# An antibody Fv against holo-[acyl-carrier-protein] synthase

Target, holo-[acyl-carrier-protein] synthase from an unclassified Candidatus Omnitrophota bacterium: MKILQGIDLVKISRMEAAIKRGGKRFLERVFSKAERKYCSGKRMMFEHYAARFAAKEALIKATGIRLKKGQRLAEIEVRHEKTGKPFLSLTTAMRRAARLDARDRVELSIAHEREYAIANVVIVKPR

Starting Fv: VH: QVQLQESGPGLVKPSETLSLTCTVSGYSSSRYVFYNWIRQPFGKGLEWMGYIDNEGDTSFNPSLKNRVTISRDTSKNQFSLKLSSVTAADTAVYYCARTDVDDDKDYWGQGTTVTVSS VL: DIQMTQSPSSLSASVGDRVTITCRASQDVYGALNWYQQKPGKAPKLLIYYADSLQSGVPSRFSGSGSGTDYTFTISSLQPEDIATYFCQQTFYAPLTFGGGTKLEIK

A model of the two together, with the target as the first chain:
Amino acid sequence: MKILQGIDLVKISRMEAAIKRGGKRFLERVFSKAERKYCSGKRMMFEHYAARFAAKEALIKATGIRLKKGQRLAEIEVRHEKTGKPFLSLTTAMRRAARLDARDRVELSIAHEREYAIANVVIVKPR
Amino acid sequence: QVQLQESGPGLVKPSETLSLTCTVSGYSSSRYVFYNWIRQPFGKGLEWMGYIDNEGDTSFNPSLKNRVTISRDTSKNQFSLKLSSVTAADTAVYYCARTDVDDDKDYWGQGTTVTVSS
Amino acid sequence: DIQMTQSPSSLSASVGDRVTITCRASQDVYGALNWYQQKPGKAPKLLIYYADSLQSGVPSRFSGSGSGTDYTFTISSLQPEDIATYFCQQTFYAPLTFGGGTKLEIK
């Protein structure tokens, strides 16, 4: 059994600045269409964006992947179960790049308070 | 296939509260959903009034000066609009609309006319 | 609030013409812009979302483009059934404001 872990802390105001500086191109590279539809128009939209960014960065830290040309953070998608529990959904290509197979368990936890969003990813590889 | 239908009184007296319900039928697998209310005064444009999402988060148009409440009853597959202290200016066609984020679907009711008159 | 300035307010064109409608946002909306078609007595119908994505089942003669504050909706070859009022809507900042609309008529 092998355990991988990653954590990332994102200042919400820096996420707002990054979106405003990078515009539509930044949003499309970093966030899936579903994530952008969910976050945009919300009262606290930059908090929601920051949390998702932190989750993607935490996964990258846990797996050690380096994105190749043409691969985007948008391929690491934050979704929620009916219970409201967040989880990561990866494209097939991104799952392969992260060396994640069907037996691997990827657990995500997100919190935010005041100025920051934080995400933790724990991966359990049963062998 | 999702369908939406507005219901409620078509006539409301000034200073009273306008109350509408949107009944949602059919099935969608979308996990993220926005439930919106939009109105259109006769011969005029569309005005977004607000939303409630599937997590209970709300946002309202500040032009409505806190007169708007949007709520859900998930057991009945309904979401509702309340607009307080109505005047003749609130006379419009009222639409409910649903945006399914996961499958890029957009659903509208056929609209209901609400007249504010003595 | 983001103000959406839509032009023209009305337009008359012939079948087969290329039709262009524009929306200008008072600030960047990062491509979060929808285009709707509304026929008399009917609810609006979404045609284009995220500036340039065609909704399922919408004919390919409809298209959208733009970024920043300036967005364009195009009908490449006008058909008789395209008589309607067209609205843009930005969806980045609440309140999710609509443009004033463009009434399209056939000559």

The site is rich in lysine and arginine. It centers on helical K37 and Y38 and the S40–R43 loop, with a hydrophobic patch formed by I19, L27, M45 and F46. Binder residues are marked VH or VL and numbered sequentially along each chain; unmarked residues are the target's.

All structures and effects here are computed, and none has been confirmed by experiment. Each variant is built on and compared with the baseline, the best design so far.

## Aromatic contacts across the site

For the binder carrying VH V101L/VL Y50W/VL L96Y, predicted association is disfavored relative to the baseline. Originally, VH V101 rests against A34 and K37, VL Y50 lies along K33, R36 and K37, and VL L96 grazes G41. All three replacements are larger, so crowding is possible, but the variant cannot be placed reliably and no single substitution can be blamed.

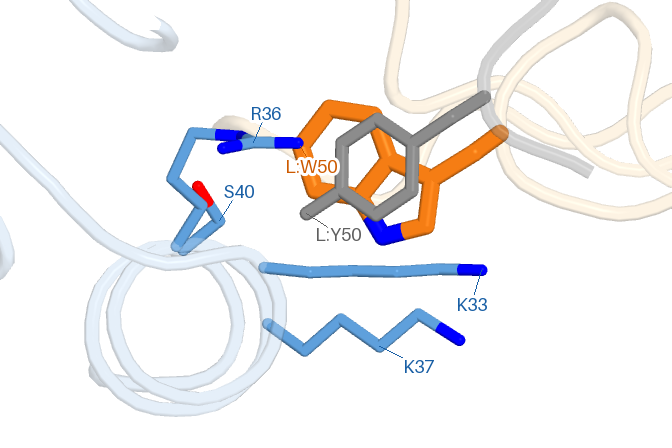
VL Y50W near target K33, R36, K37 and S40, with the old side chain gray, the new one orange and target residues blue. Dashes in these pictures mark polar contacts in a single prediction; the description keeps to bonds found in a majority of the models.

The modelled interaction of the VL Y93I variant loses strength against the baseline. The tyrosine lies against M45, and a branched isoleucine may cover that flexible side chain less well than a flat ring does. No dependable structure emerges to check this.

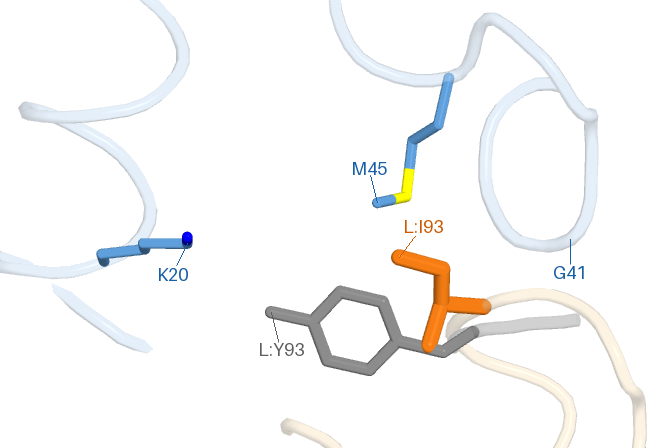
VL Y93I with target K20, G41 and M45.

Bearing VH F34D/VH Y51V/VL T91H, the binder is predicted to bind far less strongly. VH F34 contacts Y38 and K42, VH Y51 also meets K42, and VL T91 brushes S40 and G41. Removing both rings may leave K42 unsupported, though the variant's placement is uncertain and the three effects cannot be separated.

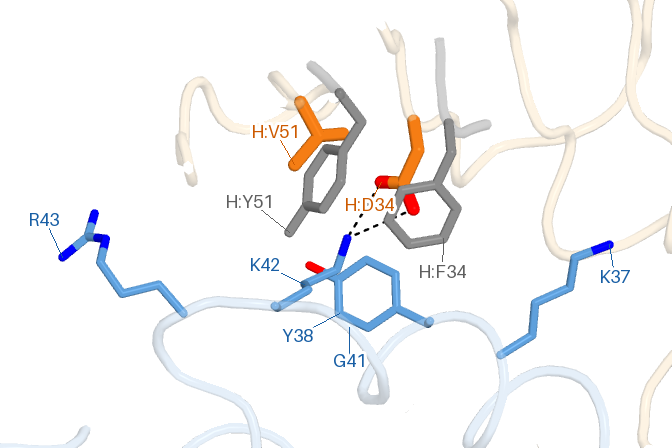
VH F34D/VH Y51V with target Y38, G41, K42 and R43.

When introduced into this binder, VH Y32F impairs predicted binding. The tyrosine sits against Y38 and H80, hydrogen bonding to the histidine's side chain and backbone. Phenylalanine keeps the bulk without the hydroxyl, which may be a poor trade in this setting; its own contacts remain unresolved.

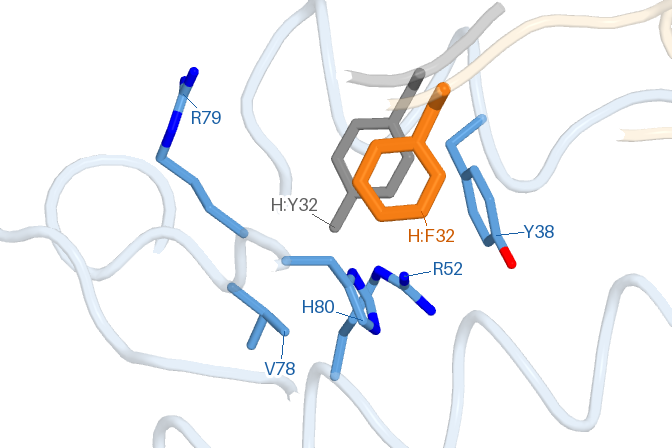
VH Y32F with target Y38, R79 and H80.

## Around target G41 and K37

VL L96R makes predicted binding stronger. Where leucine only grazes G41, arginine presses against it and hydrogen bonds to its backbone. Glycine leaves its backbone accessible, which plausibly suits a long, flexible hydrogen-bond donor, even on a positively charged surface. VH Y51 also gains a bond to the R43 backbone, and VH V101 reaches Y38. This variant becomes the baseline.

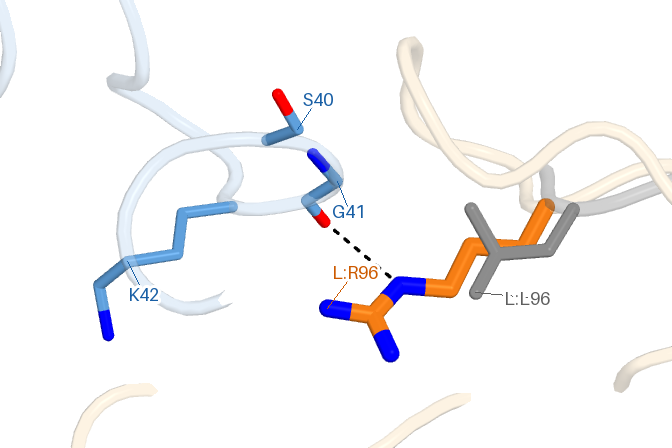
VL L96R with target S40, G41 and K42.

With VL F92I, predicted association is strongly disfavored relative to the baseline. The phenylalanine nestles among S40, M45 and F46 while its backbone bonds to that of G41. Isoleucine yields no trustworthy structure, but it may both underfill this space and disturb the backbone pairing.

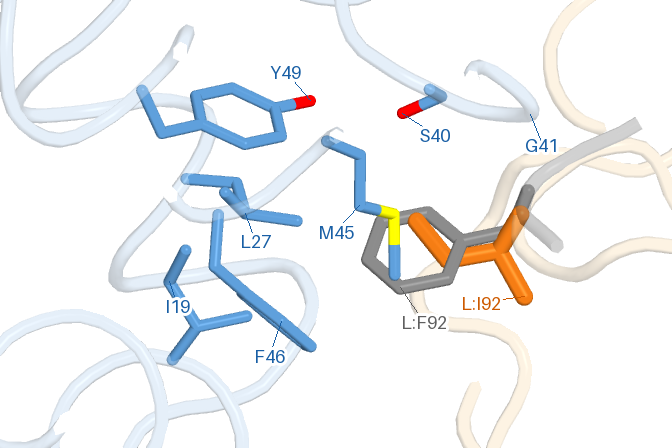
VL F92I with target S40, G41, M45 and F46.

The VH D102E variant keeps roughly the baseline's computed strength. Although the aspartate pairs with R79 in the starting design, it has no persistent partner in the current baseline, and glutamate finds none either. Aspartate stays.

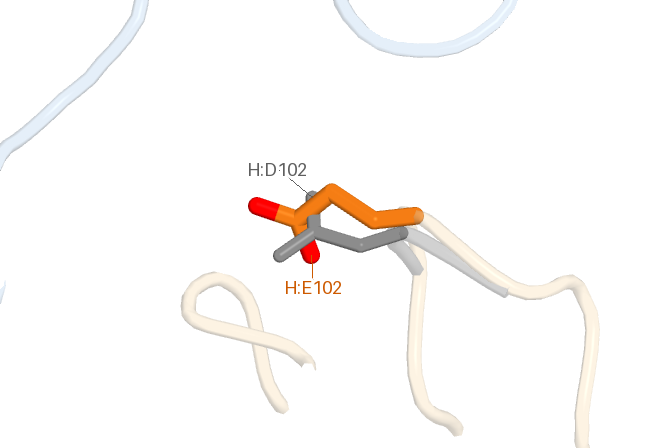
VH D102E, with no target residue close enough to draw.

Bearing VH V101L/VL S53G/VL T91K, the binder has essentially unchanged predicted strength. VH L101 keeps contact with K37 and bonds to it through its backbone, but gives up A34 and Y38. VL G53 loses a faint touch on K33, and VL K91 merely skims S40 and G41, losing the backbone bond to G41. Contacts with K20, F46 and K82 also fade elsewhere. These losses do not explain the even result, and the set is not kept.

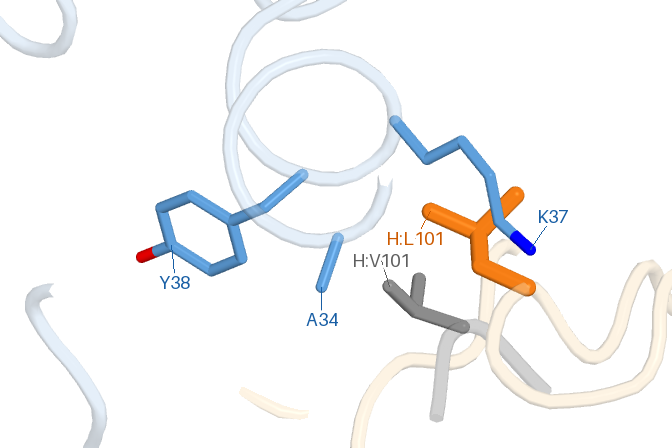
VH V101L with target A34, K37 and Y38.

VL Y49F has little effect on predicted binding. This framework tyrosine lies against K33 and hydrogen bonds to it, whereas phenylalanine hardly reaches it. The bond therefore seems to contribute little, perhaps because water serves the lysine equally well. The baseline stands.

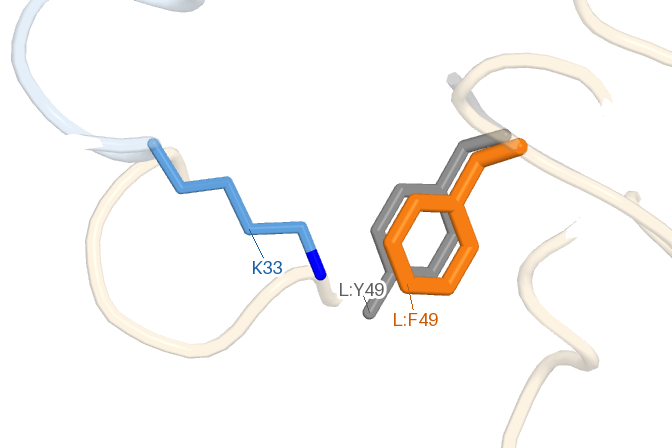
VL Y49F with target K33.

## The VH face, from target K42 to H80

VH D53W makes predicted binding much weaker. The aspartate forms a salt bridge with K42. Tryptophan removes that charge and adds a bulky ring, and either could be responsible, since the variant has no reliable placement.

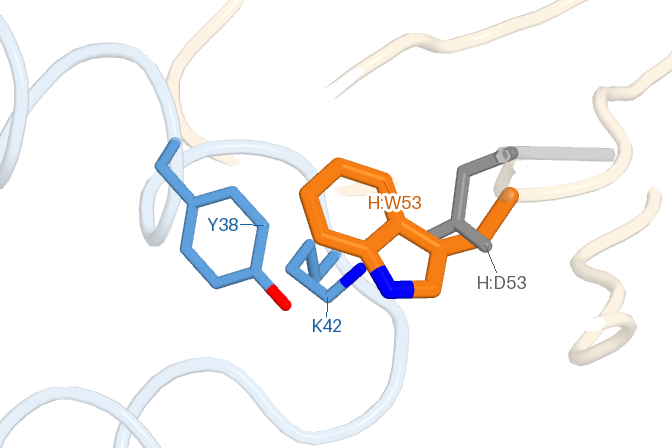
VH D53W with target Y38 and K42, the variant laid onto the earlier design's pose.

For VH Y32L/VH T58I/VL A32W, predicted association is favored over the baseline. VH L32 retains Y38 but releases H80, so the tyrosine's hydrogen bonds are dispensable in this combination. VH I58 preserves threonine's backbone bond to R43. VL W32 spreads over R36, K37 and S40, where alanine had no lasting contact. A broad ring suits the aliphatic stems of arginine and lysine, making it a plausible contributor, though its effect is not isolated.

Elsewhere, VH E55 replaces VH D57 as a partner for K42, VL F92 gains L27 and VL Y93 gains F46, while VH V101 loses Y38 and VL Y30 loses K20. All three substitutions enter the baseline.

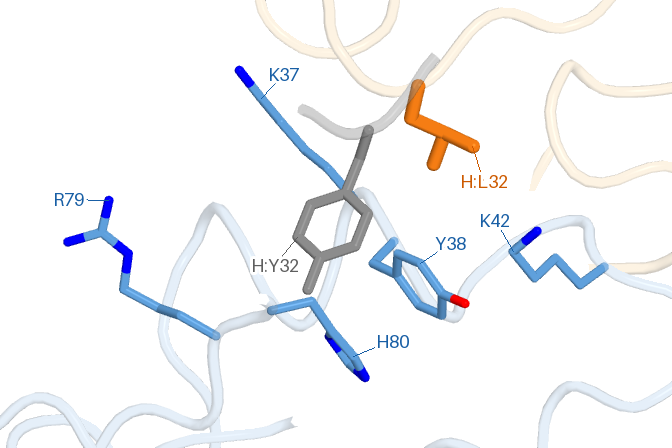
VH Y32L with target K37, Y38, K42 and H80.

The modelled interaction of the VH D57P variant loses a great deal of strength. In this baseline the aspartate forms a salt bridge with R43. Proline cannot do so, and it may also distort the loop beside the VH I58 backbone bond, although the variant's arrangement is unresolved.

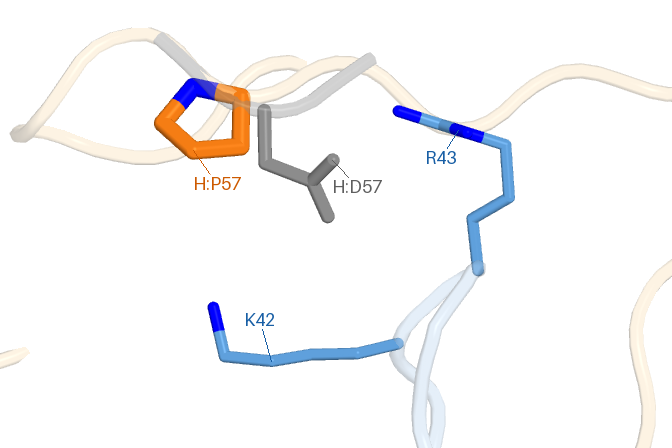
VH D57P with target K42 and R43, the variant laid onto the earlier design's pose.

Bearing VH R31E, the binder is expected to bind more strongly. Arginine's bond to the H80 backbone disappears, glutamate finds no stable partner, and the VH E55 salt bridge to K42 lapses. The contacts do not explain the gain, though reversing the charge may improve long-range attraction to this basic surface. The substitution is carried forward.

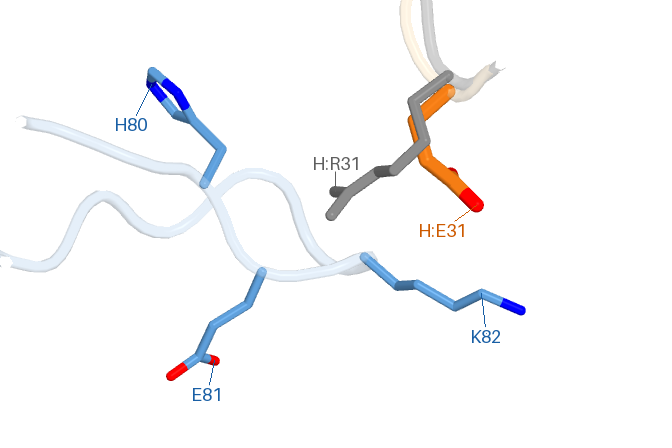
VH R31E with target H80, E81 and K82.

## The hydrophobic patch and the central loop

Introducing VH F34E/VL Y30F/VL P95I improves predicted binding. VH E34 gives up phenylalanine's contact with K42, and VL I95, like the proline, has no consistent target contact. VL F30 keeps I19, G23 and L27 and adds K20. Meanwhile, VH Y51 trades its K42 contact for a bond to the G41 backbone, VH E55 regains its K42 salt bridge, and VH D57 bonds to the R43 backbone. Added negative charge or a resettled loop could be helping. The variant becomes the baseline.

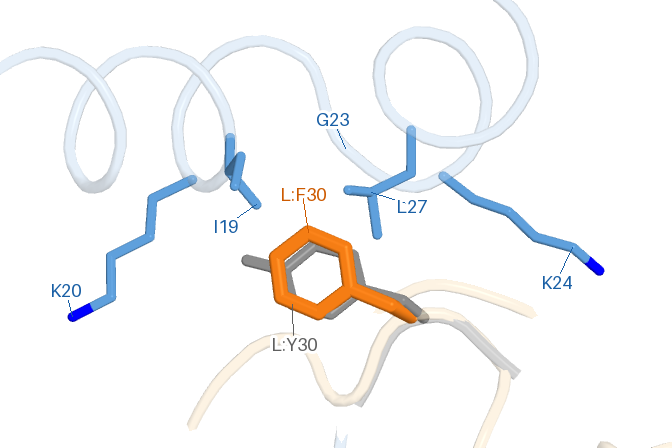
VL Y30F with target I19, K20, G23 and L27.

The reversal, VL F30Y, makes predicted binding about the same. Tyrosine still covers I19, G23 and L27, although the K20 contact and the VH V101 backbone bond to K37 are lost. Either ring appears adequate, suggesting that the preceding gain owes more to VH F34E, VL P95I or both. Phenylalanine stays.

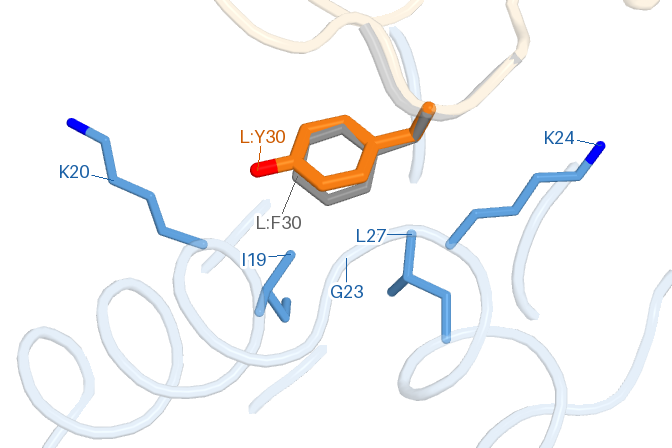
VL F30Y with target I19, K20, G23 and L27.

## The whole interface

The best design carries VH R31E/Y32L/F34E/T58I and VL Y30F/A32W/P95I/L96R. It has a confidently modelled interface and far better predicted binding than the starting Fv.

Final Fv: VH: QVQLQESGPGLVKPSETLSLTCTVSGYSSSELVEYNWIRQPFGKGLEWMGYIDNEGDISFNPSLKNRVTISRDTSKNQFSLKLSSVTAADTAVYYCARTDVDDDKDYWGQGTTVTVSS VL: DIQMTQSPSSLSASVGDRVTITCRASQDVFGWLNWYQQKPGKAPKLLIYYADSLQSGVPSRFSGSGSGTDYTFTISSLQPEDIATYFCQQTFYAIRTFGGGTKLEIK

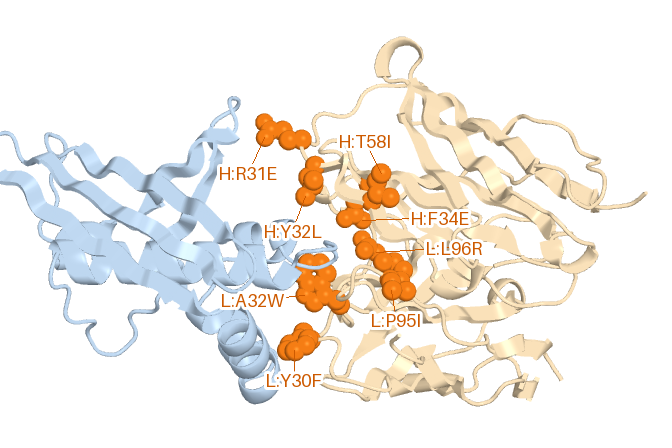
The final complex, with the target pale blue, the binder pale orange and side chains that differ from the start as orange spheres.

The predictions favor aromatic cover over the hydrophobic patch: VL F92 against L27 and M45, VL Y93 against M45 and F46, and either phenylalanine or tyrosine at VL 30. Along the G41–R43 loop they favor hydrogen bonds to the backbone, notably from VL R96, supported by VH Y51, VH D57 and VH I58.

Acidic side chains suit the lysines, with VH D53 and VH E55 at K42 and VH D104 at K37. Glutamate is also favored at VH 31, without direct contact. VL W32 over K37 and VH L32 against Y38 belong to a favored combination, though neither is tested alone.

The changes to avoid, by these predictions, are isoleucine at VL 92 or 93, tryptophan at VH 53, proline at VH 57 and, at least in the starting context, phenylalanine at VH 32.